# Fitting a helical minibinder to FMP46

How can a binder cover greasy side chains without stranding the polar groups around them? That is the problem posed by this site on the putative mitochondrial redox protein FMP46 from Eremothecium, where leucines and aromatic rings lie among glutamates, glutamines and loop backbone. All structures and binding effects here are computed, and none is measured.

Target sequence: MSLLRTLQMQPRVITVFAEHANVGAASEILGALKTASGPKCKVQVSTMFPTLEQLIYMSEINRTAVAAQVPRLSELLQKPSFSEEFSSPLAQCTQDGVWRSQGGLWVDWEKRLLGADGQSVHELLGSSTMTID

Starting binder: QSEIRRILIRLMQQNDELRQQFRQSIAEEEAKAGEEEKKAIKRRKKRMERIFDILEKILRTLLKAAQ

Predicted complex (target, then binder):
């Protein structure tokens, strides 16, 4: 029970996959999330490539956006979950040609929302008016 | 229901964090290891990666069923 209660009290998490948190698409996405995600959201930055199961889930949300950021997405989705690309540093994935440099993806796992830029954050999460005092 | 999905997603995130910590630990161990020790480390890594994969797959399956 205490584990379930602890998990239930945690905020909703939005993950941003990007090589660097402070440049390019990541900076734009994080800035937009600061205004759009509200106080009940925790924004986490991952500098590691998604796991296979994460990549599958993300592709089910918005394959077009994922494919634009992840070259050879179809090949990766057919690989074993233990393949080295999964959960590997995004800087290496860029060198290996499976991550577009300076790009990023944001994912709201609970609401099943995904985008690749700050504009998509506002369009998908910004439908409710944020009241900022 | 949305509470169950929320919990499952958080468990997936915890599993991913543990996998990353494990990968970092195993990389440090490999850097210090001789060639004989690297074989044992590689087998242990493969076992642990499979456990992380299975847990993640179970959680994803449960998450789809909770919709």
């Amino acid at each position: 029970m205490s584990l379930l209660r602890t998990l239930q009290m945690q905020p909703r998490v939005i993950t941003v996959f990007a090589e660097h948190a402070n440049v390019g698409a990541a900076s734009e996405i994080l800035g937009a999330l600061k205004t759009a995600s509200g106080p009940k959201c925790k924004v986490q930055v991952s500098t590691m490539f998604p796991t296979l199961e994460q990549l599958i889930y993300m592709s089910e949300i918005n394959r077009t956006a994922v494919a634009a950021q992840v070259p050879r997405l179809s090949e990766l989705l057919q690989k074993p979950s233990f393949s080295e690309e999964f959960s590997s540093p995004l800087a290496q994935c860029t060198q290996d040609g499976v991550w577009r440099s300076q790009g990023g993806l944001w994912v709201d796992w609970e609401k099943r929302l995904l985008g690749a830029d700050g504009q998509s954050v506002h369009e998908l999460l910004g439908s409710s008016t944020m009241t900022i005092d | 229901q949305s509470e169950i999905r929320r919990i499952l997603i958080r468990l997936m995130q915890q599993n991913d964090e543990l996998r990353q910590q494990f990968r970092q630990s195993i990389a440090e161990e490999e850097a210090k290891a001789g060639e004989e020790e690297k074989k044992a480390i590689k087998r242990r890594k493969k076992r642990m990666e499979r456990i992380f994969d299975i847990l993640e797959k179970i959680l994803r399956t449960l998450l789809k069923a909770a919709q």

The binder has 67 residues and meets the target with two helices. Each mutant is made from, and compared with, the best design so far, called the template. Mutations always refer to the binder.

## The face of helix 1

Q: How should I9R+R10L+Q13L+Q20Y rank against the template?

A: Far below it in predicted binding. The mutant has no reliable pose, so only the template's contacts offer clues. Binder I9 rests on target W109 and E110, R10 hydrogen-bonds to the backbone of target L7 and Q10, Q13 meets target V13, and Q20 grazes target S87. Putting charge on a packing position while removing a hydrogen-bond donor may be costly.

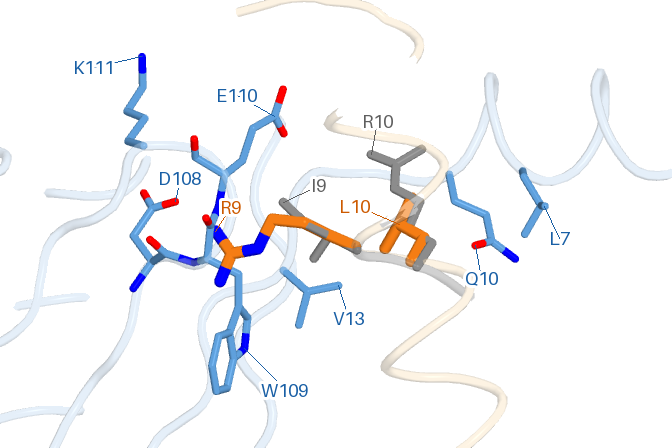
I9R and R10L laid onto the earlier pose near target L7, Q10, W109 and E110, with old side chains gray, new ones orange and target residues blue. In every panel, a dashed line is a polar contact in that particular model; the text counts only contacts that most of the models share.

Q: Would I7V+I9W+Q13V+D53T help or hurt?

A: It is predicted to hurt, and its placement is uncertain. Valine shortens binder I7, which nestles against target L4, L7 and Q8, while tryptophan may crowd target W109. The side chains facing target V13 and, from helix 2, S81 also shrink, so no single cause stands out.

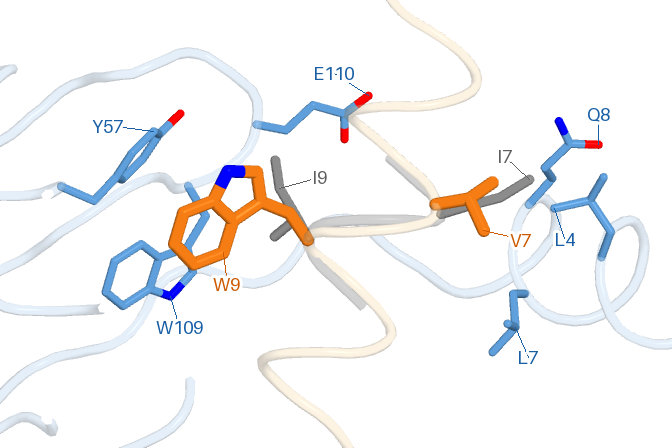
I7V and I9W beside target L4, L7, Q8 and W109.

Q: Does R6Y+D16E+E17Q+R23H make the binder stick better?

A: No, predicted binding is much worse, with no dependable pose. Binder D16 and E17 only brush the target, but R6 hydrogen-bonds to the backbone of target Q8 and Q10, and R23 to that of F86. Tyrosine and histidine may lack arginine's flexible reach.

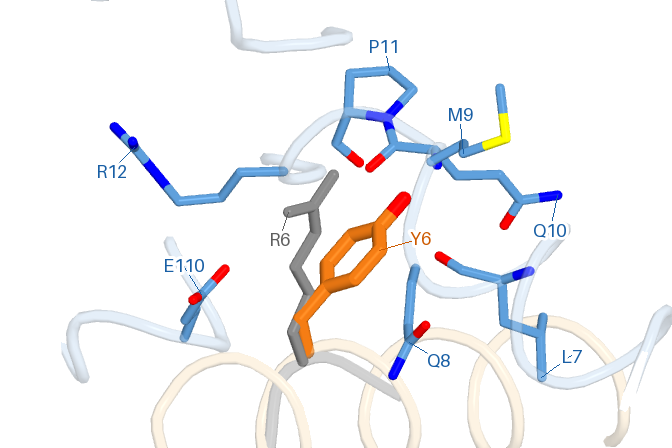
R6Y laid onto the earlier pose near target Q8, Q10 and E110.

Q: Where does I7Y+I9K rank?

A: Far below the template in the prediction, and without a settled pose. Both isoleucines pack against the target. Tyrosine may be too bulky beside target L4 and L7, and lysine may cover target W109 poorly despite the nearby acid E110.

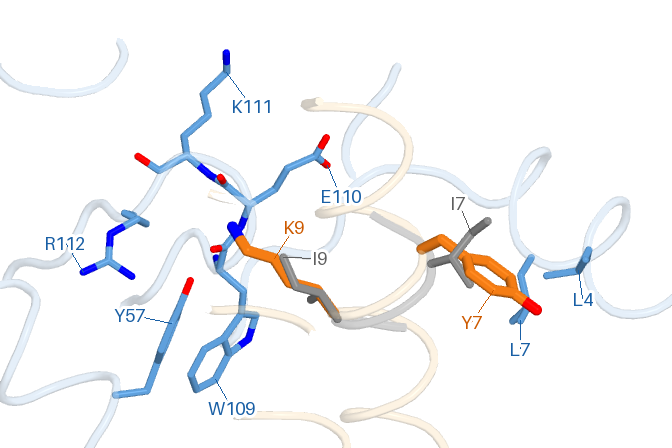
I7Y and I9K laid onto the earlier pose near target L4, L7, W109 and E110.

Q: Would R6K+R23A help or hurt the interaction?

A: Hurt, by the prediction, which cannot place the mutant firmly. Lysine keeps the charge of binder R6 but has one donor nitrogen to arginine's three, perhaps too few for the backbone of target Q8 and Q10. Alanine cannot replace R23's bond to target F86.

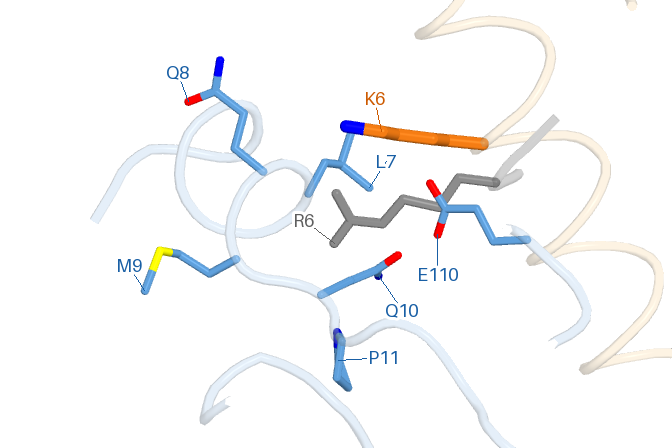
R6K near target Q8, Q10 and E110.

Q: Does Q13S improve binding?

A: No, this single mutation is predicted to weaken it greatly and leaves the pose unresolved. Binder Q13 lies against target V13, and serine is probably too short to cover that nonpolar surface.

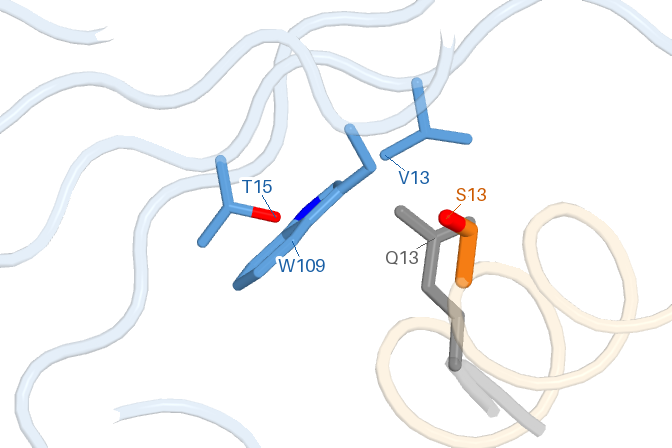
Q13S beside target V13, T15 and W109.

## Helix 2 and its neighbors on helix 1

Q: How should L11I+R23A+E56Q+R60K be ranked?

A: Below the template in predicted binding, with no trustworthy pose. In the template, binder L11 touches target L7, R23 bonds to target F86, E56 bonds to target T51, and R60 forms salt bridges with target E53 and E60. Three substitutions are conservative, yet their altered shapes or donors could matter, as could losing R23.

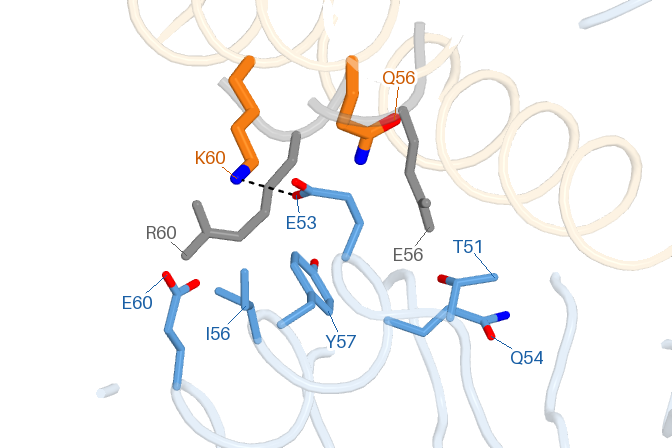
R60K and E56Q near target T51, E53, I56 and E60.

Q: Would Q13L+R23K+D53E+R60M help or hurt?

A: It is predicted to help greatly, and becomes the template. Binder L13 keeps target V13 and adds W109, plausibly bridging two nonpolar surfaces. On helix 2, binder E53 preserves the bond to target S81, while M60 trades salt bridges for packing on target Y57. Binder K23 only skims target F86 and S87, and R6 gains a salt bridge to target E110. The credit cannot be divided, and Q13L also appears in the first, much weaker mutant.

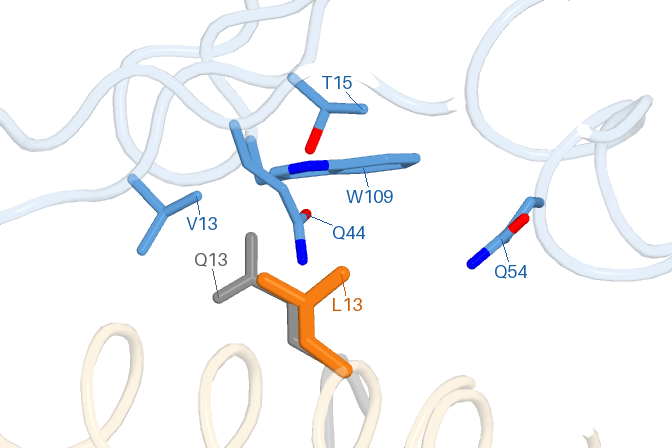
Q13L among target V13, Q44, Q54 and W109.

Q: Does R10Q+M60R make the binder stick better?

A: Yes, predicted binding improves, and both mutations are carried forward. Binder Q10 keeps the arginine's bond to the backbone of target P11 and picks up contact with target L7. Restored binder R60 bridges to target E53 and E60 while touching I56 and Y57. Arginine seems suited to that mixed surface, with carbons for packing and a charged tip for the acids, though either mutation could drive the gain.

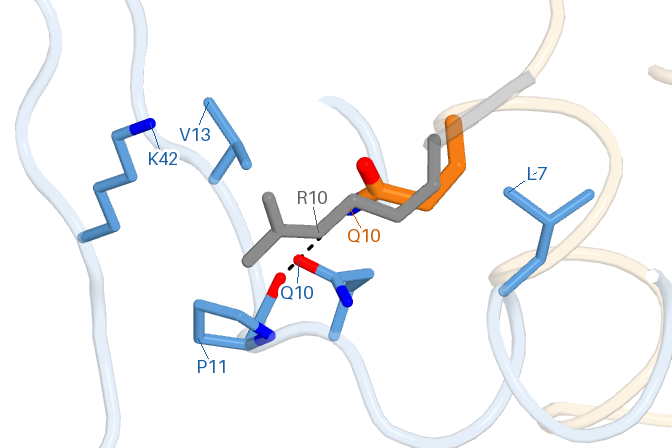
R10Q near target L7, Q10, P11 and K42.

## Around target W109 and Q54

Q: How does Q10R+M12L rank against this template?

A: Far below it, as modelled. Binder R10 lacks the glutamine's bond to target P11, bonding to target Q10 instead, and sits near the like charge of target K42. Binder M12 packs on target Q54 and W109, whereas leucine makes no lasting contact. Repulsion and lost packing could both contribute.

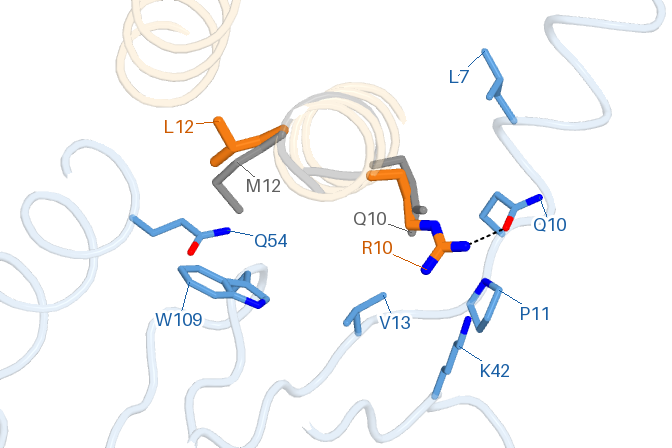
Q10R and M12L near target P11, K42, Q54 and W109.

Q: Would M12L+I58V help or hurt?

A: The prediction is that it hurts badly, leaving no clear pose. Binder I58, on helix 2, has no steady target contact, so suspicion falls on losing M12's flexible, unbranched chain. Still, valine could disturb the binder's own packing.

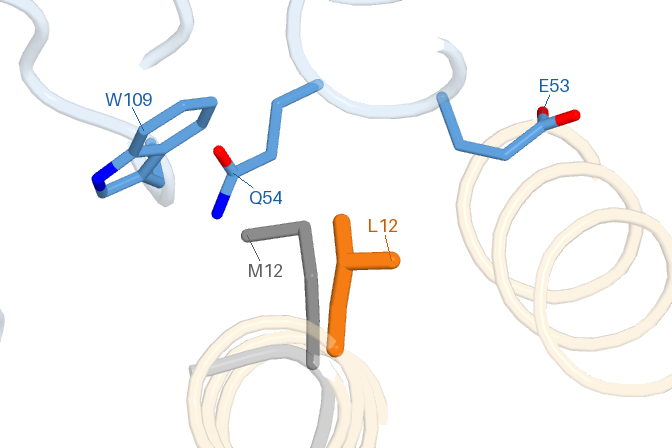
M12L beside target E53, Q54 and W109.

Q: Does M12L+R19V tighten binding?

A: No, predicted binding is much worse. Here binder L12 does reach target E53, Q54 and W109, so lost contact cannot be a general explanation for M12L. Binder R19 bonds to the backbone of target S81 and touches S87, while valine holds neither. Every M12L mutant fares poorly, but none tests it alone.

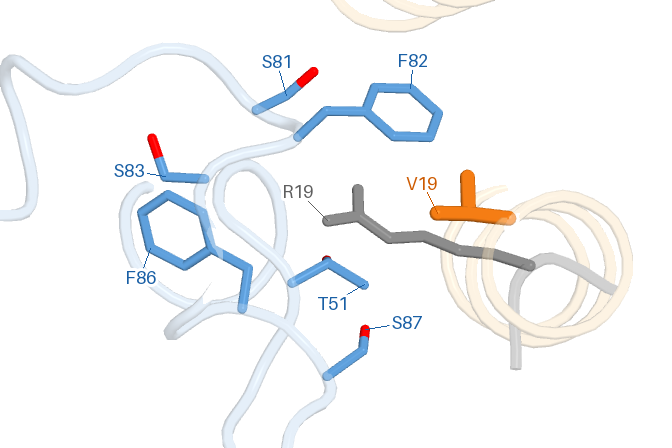
R19V near target T51, S81 and S87.

## Around target E110

Q: Where should R6N be ranked?

A: Far below the template in predicted binding. Binder N6 retains the hydrogen bond to the backbone of target Q10, but loses arginine's salt bridge to target E110 and its packing on Q8, P11 and R12. One hydrogen bond is apparently not enough: this position seems to need reach and charge too.

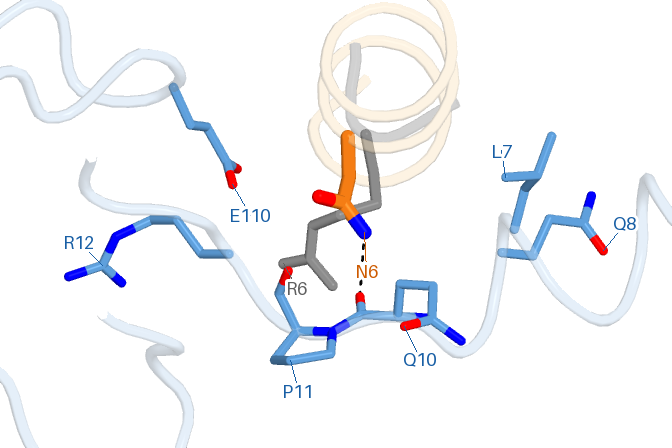
R6N near target Q8, Q10, P11, R12 and E110.

Q: Would R5A+R6T+D16L+R60Q help or hurt?

A: It is expected to hurt severely, and no convincing pose emerges. Binder R5 bonds to the backbone of target E110, R6 pairs with that residue's acid, and R60 with target E53 and E60. Removing three positive charges from an acidic surface is a plausible cause. Leucine also replaces binder D16, which bonds to target S87.

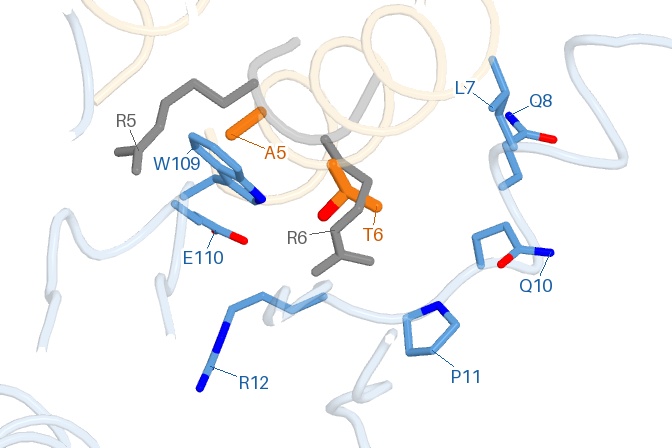
R6T and R5A near target Q8, Q10 and E110.

## The middle of helix 1

Q: Does D16A make the binder stick better?

A: Yes, it improves predicted binding and joins the template. Binder D16 touches target T51 and bonds to S87, while alanine gives up both and packs on target Q54. Binder M12 also gains target Y57. Partly burying an aspartate may cost more than its hydrogen bond repays, and alanine favors a helix.

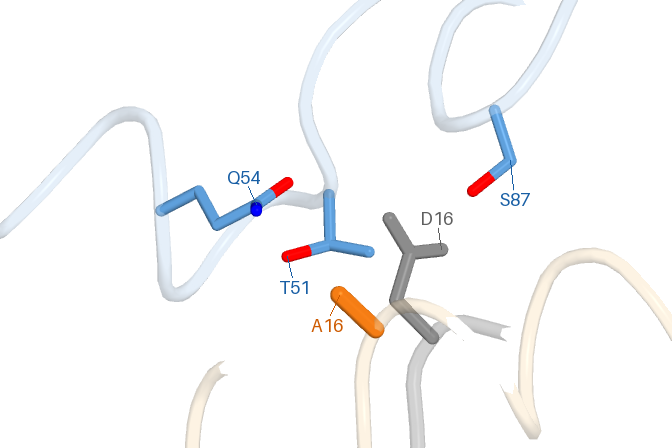
D16A among target T51, Q54 and S87.

Q: How should M12R+E17D+R19Y+K64S rank?

A: Far below the template in the prediction, with its position on the target uncertain. Arginine brings charge to where binder M12 packs on target Y57 and W109. The other mutations put at risk three polar links: binder E17 to target Q44, R19 to target S81, and K64 to target E60. Any of these could matter.

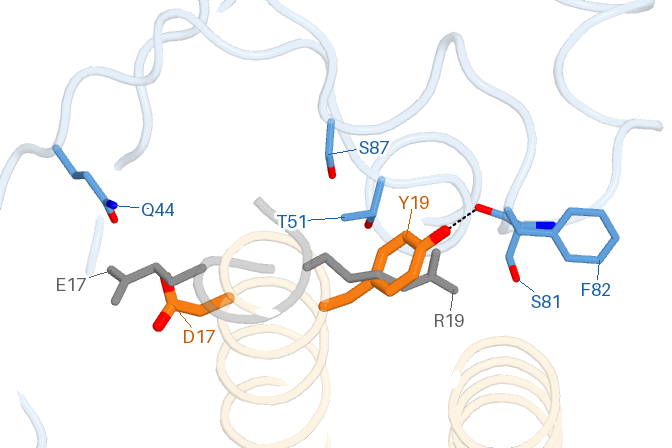
R19Y and E17D near target Q44, T51 and S81.

Q: Would R5L+Q10L+L13M+A16S help or hurt?

A: Hurt, and by a large predicted margin. Leucines at binder positions 5 and 10 cannot make the side-chain hydrogen bonds to the backbone of target E110 and P11. Binder M13 keeps target W109 but loses V13, and S16 only grazes target Q54. These losses probably add up.

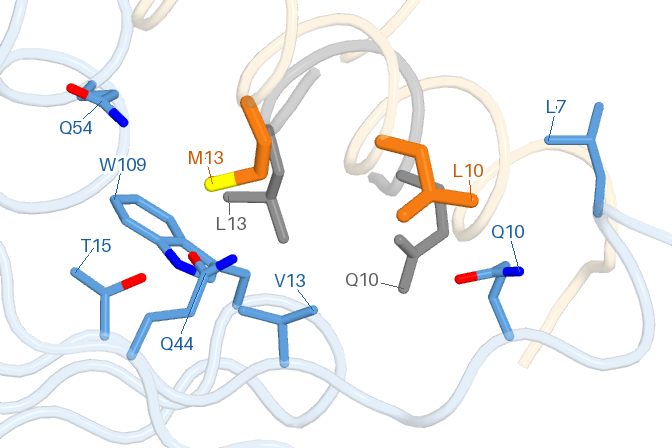
Q10L and L13M near target L7, Q10, V13 and W109.

## What this target wants

The best design carries R10Q+Q13L+D16A+R23K+D53E. It has a confidently modelled interface and is predicted to bind far better than the starting binder.

Final binder: QSEIRRILIQLMLQNAELRQQFKQSIAEEEAKAGEEEKKAIKRRKKRMERIFEILEKILRTLLKAAQ

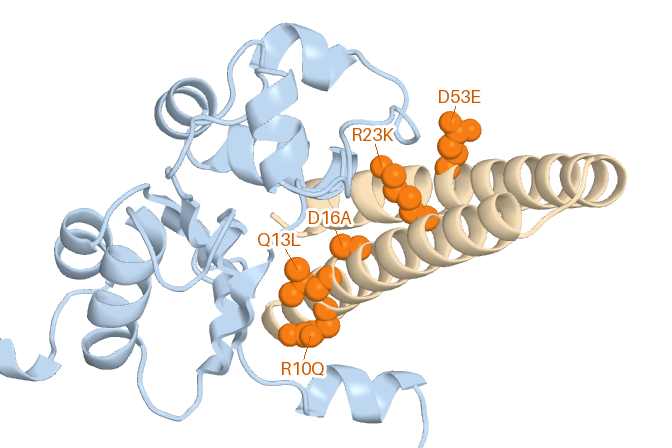
The final complex, with the target pale blue, the binder pale orange and side chains that differ from the start as orange spheres.

The predictions favor a nonpolar face on helix 1: binder I7 and L11 against target L7, I9 and M12 against target W109, and L13 spanning target V13 and W109. They favor a small alanine at binder position 16, facing target Q54.

Around that face, they favor side chains that bond to the target's backbone or acids. Binder R5 and R6 engage target E110, binder Q10 reaches target P11, R19 reaches target S81, and K23 pairs with target E84. On helix 2, binder R60 and K64 pair with target E53 and E60, while binder E53 rests on target F82.

The clearest predicted lessons, from single mutations, are to avoid asparagine at binder position 6, serine at 13 and aspartate at 16. Combined mutations argue more tentatively against bulk at 7, positive charge at 9, replacing M12, and swapping the hydrogen-bond donors at 5, 10 and 19 for greasy side chains.